# A nanobody on the helix and strands of a Clostridiaceae repressor

The starting design is a nanobody that lies across a helix and the neighbouring strands of its target, a transcriptional repressor from a Clostridiaceae bacterium.

Target: MKRKAVPRKTQQRQLISKCLHELCHPSAEDVWNCVRKEIPGVNKTTIYRNLRRMVDEGELKCFMTDSGVMLFDSTLDRHYHLRCDKCGKISDIPSALFDRIAEIMQKEKQFKITDYNLTLSGICADCQERANRKTSNPDQDLGS

Starting nanobody: EVQLVESGGGLVQAGGSLRLSCVASGIDDGGYFQAWYRQPPGNERDWVATIFGGEPYLADSVKGRFTVSRDNAKNTLYLQMNSLEPEDTATYYCWDFFDIIWGQGTLVTVSS

Backbone model:
């Protein structure tokens, strides 16, 4: 173990991602402290460079607080889609709904979701409104 | 040993300009993540600007008037202050996020 080199960039980036998912809006220092639990010799500059790269690539957001602390947010839009069966319109599902599902899965199965792609099919509000206008006179079995 | 030394402060009339410098020595990260803060007389320290990986971030109160930049060859962080107002009067400090260290500060006084 004395000759153990700093893990390759891919391994370091994966550990940074793990830390980002475990922490709530961490600072760069919070991420560094989390990563060094696994890689004690990791350089802060390496962490900062990876965080910058992840922001540049669109995997991560950063923002400054009023007090000048830079925080990172890994809760970028996950691929939650609603697809209308009538018009084909695709809309996004609020990420808060997924957060509830993830909490249930972690509690019930001790299963950490790392990625997903979810598309739900249904009828959008506009198409529902059009169907309601058409059925205002007769009782029509238009729902399936 | 890590040291940050600010310079460039002074007395200037409102509407004037100043350029502050922060020379770093012994910085391990090459100044990748540094900031300017200011402490007005009798008040708390306020964030002014940050450089992170070459990208500038500015507080709302100074956007459009101040610019933060870095010369990596000189290991120097700059704050260009234009259109100065009396409320910009403060001691300006350089901060390094990696080494968690402040400079001594440089006083800027803006007279009306």
């Amino acid at each position: 173990m004395k000759r153990k080199a700093v893990p390759r960039k891919t391994q370091q980036r994966q550990l940074i991602s793990k830390c980002l998912h475990e922490l709530c809006h961490p600072s760069a220092e919070d991420v560094w402290n989390c990563v060094r639990k696994e890689i004690p010799g990791v350089n802060k500059t390496t962490i900062y460079r990876n965080l910058r790269r992840m922001v540049d690539e669109g995997e991560l957001k950063c923002f400054m607080t009023d007090s000048g602390v830079m925080l990172f947010d890994s809760t970028l839009d996950r691929h939650y889609h609603l697809r209308c069966d009538k018009c084909g319109k695709i809309s996004d599902i609020p990420s808060a709904l997924f957060d509830r599902i993830a909490e249930i899965m972690q509690k019930e199965k001790q299963f950490k979701i790392t990625d997903y792609n979810l598309t739900l099919s249904g009828i959008c509000a506009d198409c529902q409104e059009r169907a309601n206008r058409k059925t205002s006179n007769p009782d029509q079995d238009l729902g399936s | 040993e890590v040291q940050l030394v600010e310079s460039g402060g002074g007395l200037v009339q409102a509407g004037g300009s100043l350029r502050l410098s922060c020379v770093a020595s012994g910085i391990d990260d090459g100044g990748y993540f540094q900031a300017w803060y200011r402490q007005p007389p009798g008040n708390e320290r306020d964030w002014v600007a940050t450089i992170f990986g070459g990208e500038p971030y500015l507080a709302d109160s100074v956007k459009g008037r101040f610019t933060v930049s870095r010369d990596n060859a000189k290991n120097t962080l700059y704050l260009q202050m234009n259109s100065l107002e009396p409320e910009d009067t403060a001691t300006y400090y350089c901060w390094d996020f990696f080494d968690i260290i402040w400079g001594q500060g440089t006083l800027v006084t803006v007279s009306s």

Residues are numbered sequentially along each chain, not by an antibody scheme. The binder's CDR1 and CDR3 loops meet the target's helix at Lys44, Thr45, Tyr48 and Arg49. CDR2 reaches Arg52 on that helix and Cys62, Met64, Met70 and Phe72 on the strands, while the framework touches the turn at the target's Ser67 and Gly68.

All structures here are computed, and each effect on binding is a judgement drawn from the predicted interface, not a measurement.

## The loops against the helix and strands

What happens when G30D and F33Y in CDR1 join F98L in CDR3? The trio comes out ahead in the prediction and is carried forward. Where glycine had no steady partner, Asp30 forms a salt bridge with the target's Arg49. Tyr33 still leans on Tyr48 but trades packing against Met70 for a hydrogen bond to its backbone. Leu98 keeps phenylalanine's packing on Lys44 and Tyr48, without the backbone hydrogen bond. No single mutation can claim the credit.

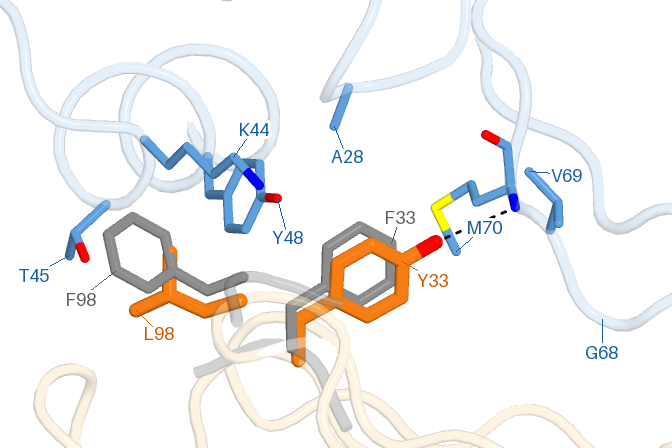
F98L and F33Y near the target's Lys44, Tyr48 and Met70, with old side chains gray, new ones orange and target residues blue. Throughout, dashed lines are the polar contacts of just the one model drawn; the text follows the consensus of the predictions, so the two can differ.

How do Y32K in CDR1 and F52V in CDR2 fare together? They come out far behind in the prediction. Tyr32 lay against the target's Tyr48, Arg49 and Arg52, and Phe52 against Arg52, Met70 and Phe72, but the variant cannot be placed reliably. A positive charge beside arginines and a smaller hydrophobic side chain are both plausible causes.

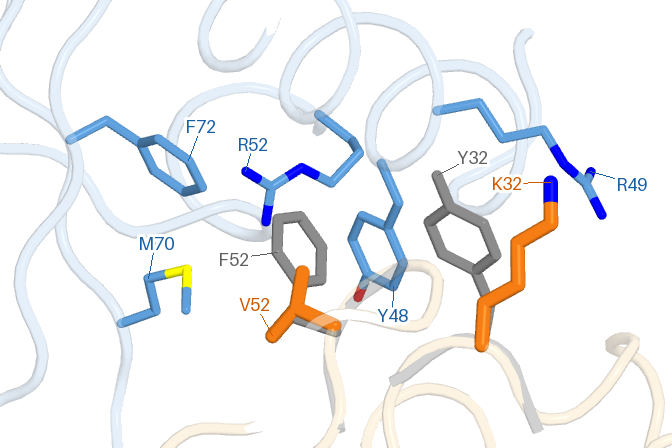
F52V and Y32K, laid onto the earlier pose, near the target's Tyr48, Arg49, Arg52, Met70 and Phe72.

What about F52D alone? It also falls far behind in the prediction. Asp52 gains a salt bridge with the target's Arg52 and a hydrogen bond to Tyr48, but no longer reaches Phe72, and the binder's Tyr57 loses its bond to Arg52. Polar contacts seem a poor substitute for a ring on this partly hydrophobic patch.

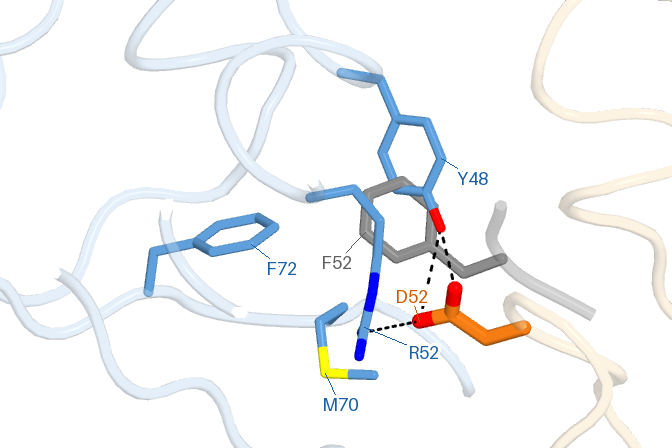
F52D beside the target's Tyr48, Arg52, Met70 and Phe72.

And if Y57F takes a hydroxyl from CDR2? The variant comes out behind in the prediction. The ring still rests on the target's Met64 and Met70, but its hydrogen bond to Arg52 is gone, which probably contributes. The framework's Tyr37 also loses a bond to the target's Ser67 backbone.

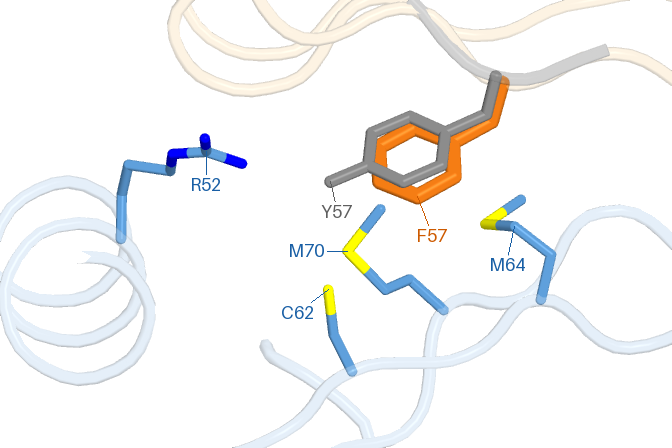
Y57F beside the target's Arg52, Cys62, Met64 and Met70.

What does the same change do in CDR1, as Y32F? Here the design comes out ahead in the prediction and becomes the best design so far. Both rings press against the target's Tyr48, Arg49 and Arg52. The hydroxyl had no hydrogen bond to the target to lose, though the contacts do not explain the gain.

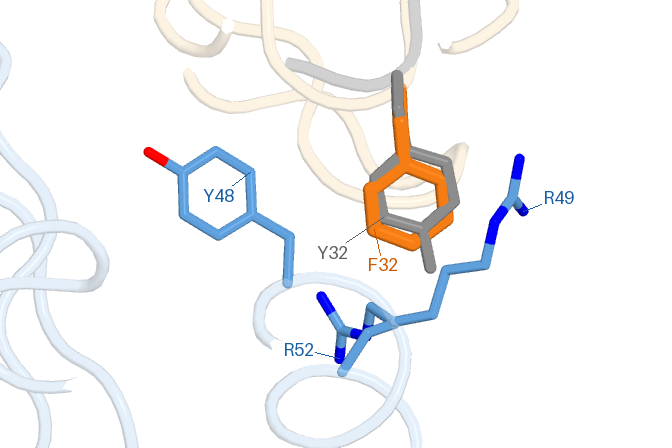
Y32F against the target's Tyr48, Arg49 and Arg52.

## The rim of the interface

How does CDR2 take G54D? The prediction puts it behind. Neither glycine nor aspartate holds a steady contact with the target, so the contacts leave this result unexplained.

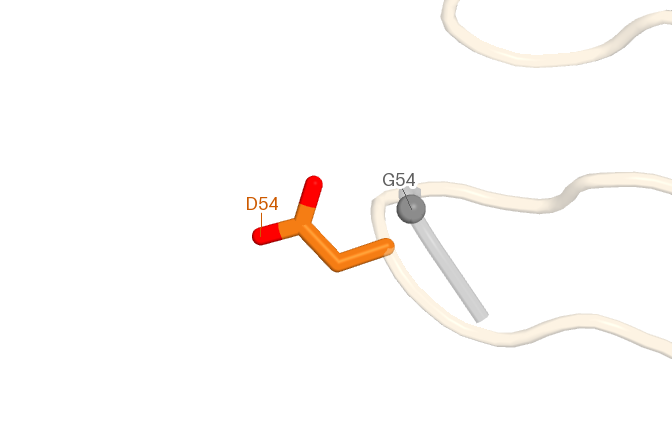
G54D, with no target residue close enough to draw.

What comes of pairing D29P in CDR1 with L98I in CDR3? The pair comes out behind in the prediction. Proline gives up aspartate's faint touch on the target's Thr45. Ile98 spreads over Lys44, Thr45 and Tyr48, but lacks the backbone hydrogen bond that Leu98 now makes to Lys44. That loss or proline's stiffness might outweigh the added packing.

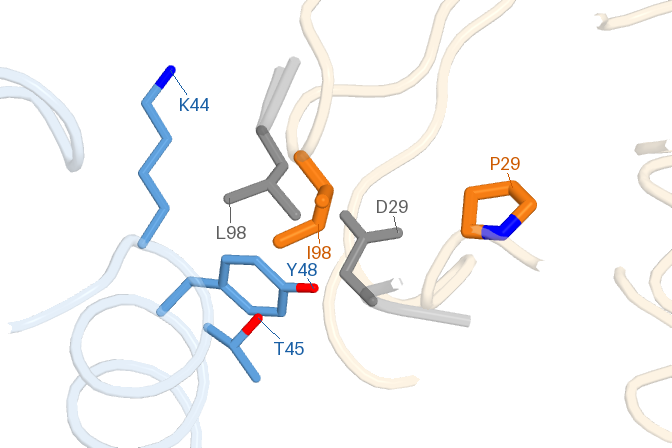
L98I and D29P near the target's Lys44, Thr45 and Tyr48.

Suppose G31D adds another acid to CDR1: what follows? It lands behind in the prediction. Unlike the glycine, Asp31 engages the target, forming salt bridges with Arg49 and Arg52. But the binder's Asp30 loses its own bridge, and Phe32 stops packing on Tyr48 and Arg49. The newcomer appears to displace its neighbours.

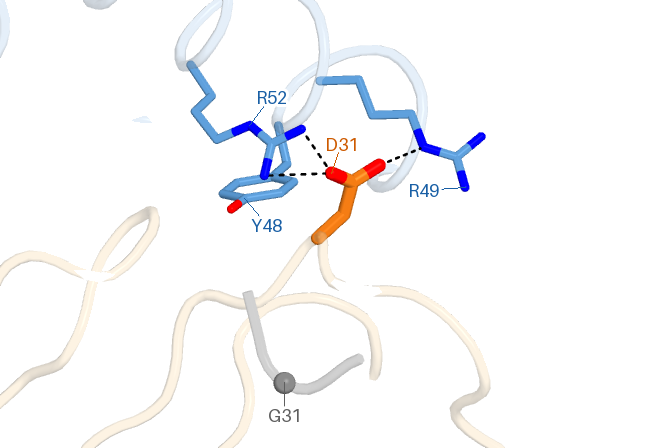
G31D beside the target's Tyr48, Arg49 and Arg52, with the old binder laid onto the new pose.

## CDR2 and its neighbours

What do two glutamines, G53Q and Y57Q, do in CDR2? They come out behind in the prediction. Position 53 moves from grazing the target's Arg52 to grazing Val55 and Cys62. Gln57 keeps Met64 and bonds to the backbone of Thr65, but lets go of Arg52 and Met70. The binder shifts, and its Phe32 leaves Tyr48 and Arg49.

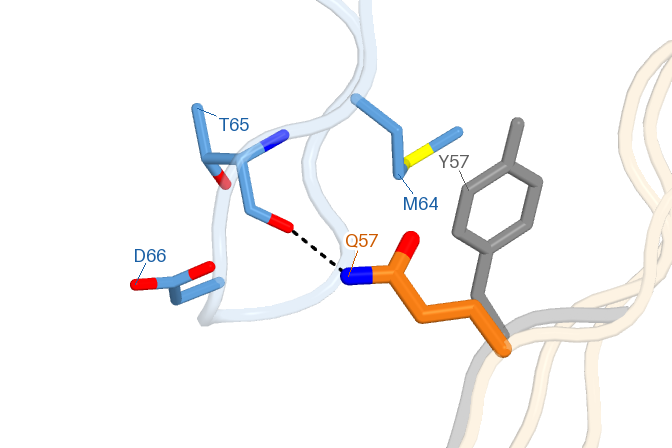
Y57Q near the target's Met64, Thr65 and Asp66, with the old binder laid onto the new pose.

Where do Y33R and G53V leave the design? Far behind in the prediction. Arg33 keeps tyrosine's contact with the target's Tyr48 but not its bond to the Met70 backbone. Val53 presses on Arg52, Val55 and Asp56, where glycine only brushed Arg52. The pose moves again, at the same cost to the binder's Phe32. Both shifts involve replacing Gly53, hinting that space is tight there, though neither step isolates it.

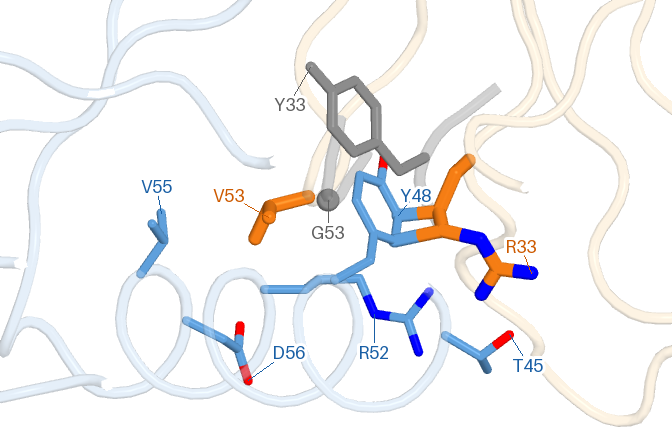
Y33R and G53V near the target's Tyr48, Arg52, Val55 and Asp56, with the old binder laid onto the new pose.

What is the effect of F52W and Y57W together with L98I? This set comes out behind in the prediction. Trp52 keeps phenylalanine's contacts and adds the target's Leu51. However, Trp57 covers the methionines without bonding to Arg52, and Ile98 scarcely reaches Lys44, against which leucine packed and hydrogen-bonded. Those losses may mask any benefit from Trp52.

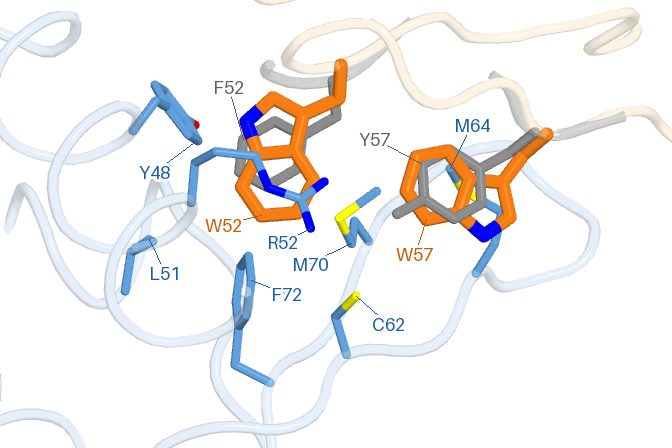
F52W and Y57W among the target's Leu51, Arg52, Met64, Met70 and Phe72.

How about D30N, Y57K and F97Y, one in each loop? The prediction leaves them far behind, with no dependable pose. Previously Asp30 paired with the target's Arg49, Tyr57 held Arg52 and both methionines, and Phe97 made a backbone hydrogen bond to Tyr48. Lysine in place of a ring beside Arg52 is a reasonable suspect, but the blame cannot be apportioned.

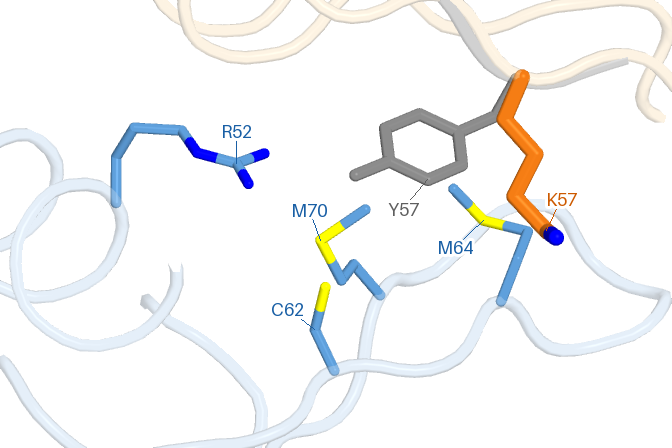
Y57K, laid onto the earlier pose, near the target's Arg52, Met64 and Met70.

## Around Lys44 and the helix arginines

What if CDR3 receives two acids, L98D and I100D? The design comes out behind in the prediction. Asp100 forms a salt bridge with the target's Lys44, which isoleucine only skimmed, while Asp98 abandons Lys44 to pair with Arg52. The binder's Tyr57 loses its bond to that arginine, so the new pairings seem to come at the expense of established contacts.

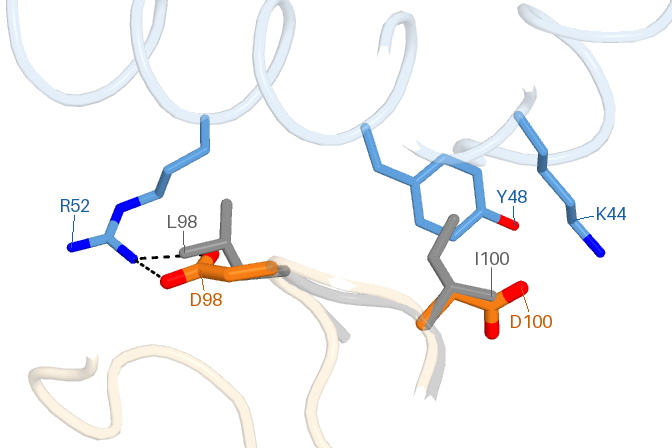
L98D and I100D near the target's Lys44, Tyr48 and Arg52, with the old binder laid onto the new pose.

Does E55H in CDR2 change anything? It comes out about level in the prediction and is not kept. Histidine rests against the target's Arg52 as glutamate did, suggesting that this contact does not need a negative charge.

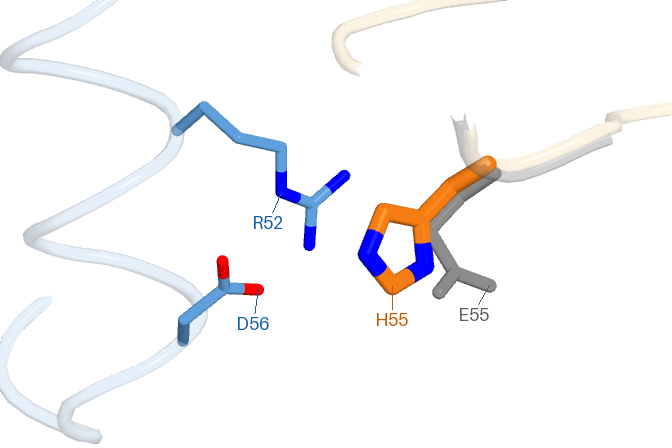
E55H near the target's Arg52 and Asp56.

What happens when G54D is combined with F97Y? The pair comes out ahead in the prediction, and both are carried forward. Asp54 still has no steady partner. Where Phe97 made a backbone bond to the target's Tyr48, Tyr97 packs on Lys44, Thr45 and Tyr48 and hydrogen-bonds to Thr45 and, through backbone, to Lys44. The binder's Asp99 gains a salt bridge with Lys44, though it nears the like-charged Glu29, and Tyr33 and Tyr37 lose their bonds to the target's backbone. Since G54D alone fell behind, Tyr97 is the likelier source of the gain.

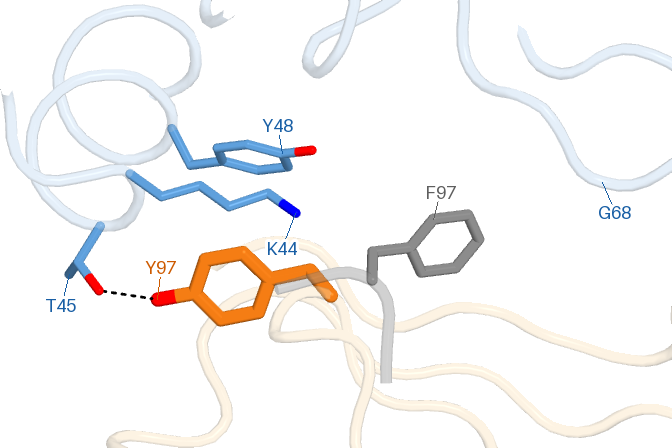
F97Y beside the target's Lys44, Thr45 and Tyr48.

And D30A, back in CDR1? The prediction shows little difference, so Asp30 stays. Alanine loses the salt bridge with the target's Arg49, while the binder's Asp29 picks up a hydrogen bond to Thr45. The bridge may be worth little, or its loss may be offset.

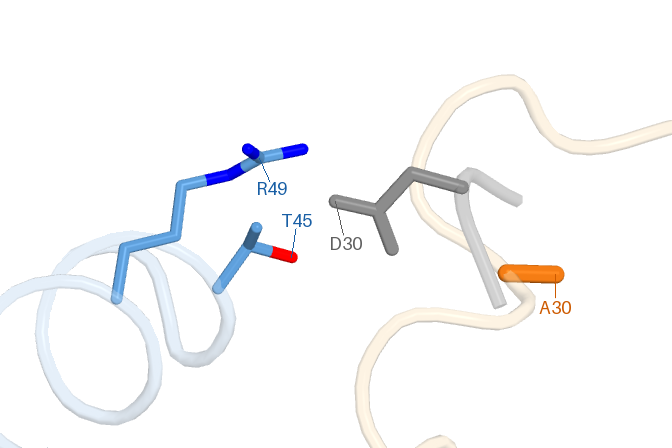
D30A near the target's Thr45 and Arg49.

How do G31D and E55H behave together? They come out far behind in the prediction. Asp31 again pairs with both helix arginines, and His55 leaves glutamate's place against the target's Arg52 to bond with Asp56. The pose shifts, with the binder's Asp30 and Phe32 losing the same contacts as under G31D alone. That repetition points toward Asp31.

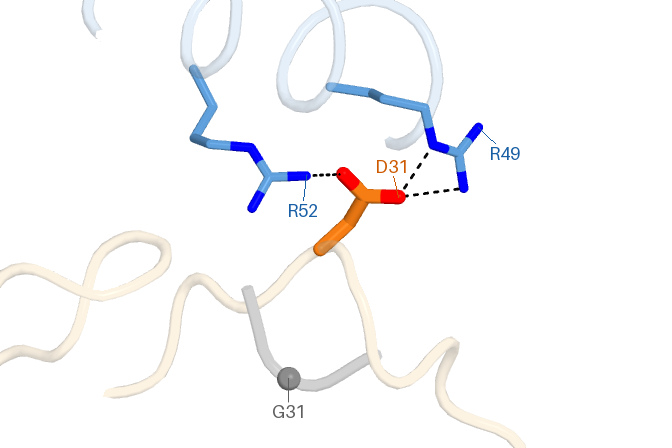
G31D near the target's Arg49 and Arg52, with the old binder laid onto the new pose.

## The whole interface

The best design overall carries G30D, Y32F, F33Y, G54D, F97Y and F98L. It comes out far ahead of the start in the prediction, with a confidently modelled interface.

Final nanobody: EVQLVESGGGLVQAGGSLRLSCVASGIDDDGFYQAWYRQPPGNERDWVATIFGDEPYLADSVKGRFTVSRDNAKNTLYLQMNSLEPEDTATYYCWDYLDIIWGQGTLVTVSS

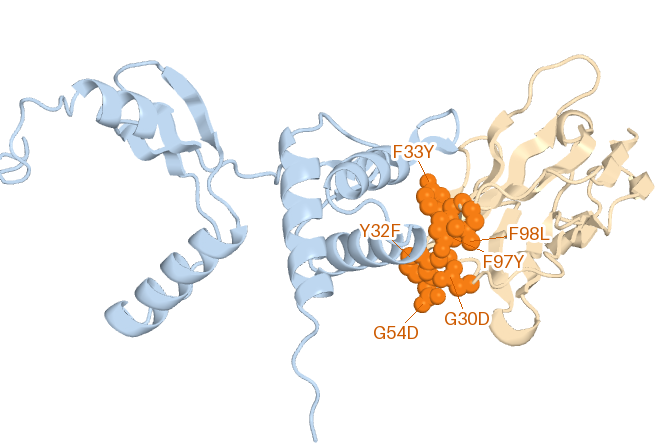
The final complex, with the target pale blue, the binder pale orange and side chains that differ from the start as orange spheres.

The predictions favor aromatic rings at the core of this interface. On the binder, that means Phe32 against the target's Tyr48, Arg49 and Arg52; Phe52 over Leu51, Arg52, Met70 and Phe72; and Tyr57 on the methionines, with its hydroxyl available to Arg52. Tyr97 appears well suited to Lys44, Thr45 and Tyr48, supported by Tyr33 and Leu98. Positions 30 and 55 are more tolerant.

They also favor keeping glycine at 31 and, less certainly, at 53, and they weigh against trading the core rings for small or charged side chains. Although the target's helix is rich in positive charge, an added acid is best avoided wherever its salt bridge would cost a ring its packing or hydrogen bond.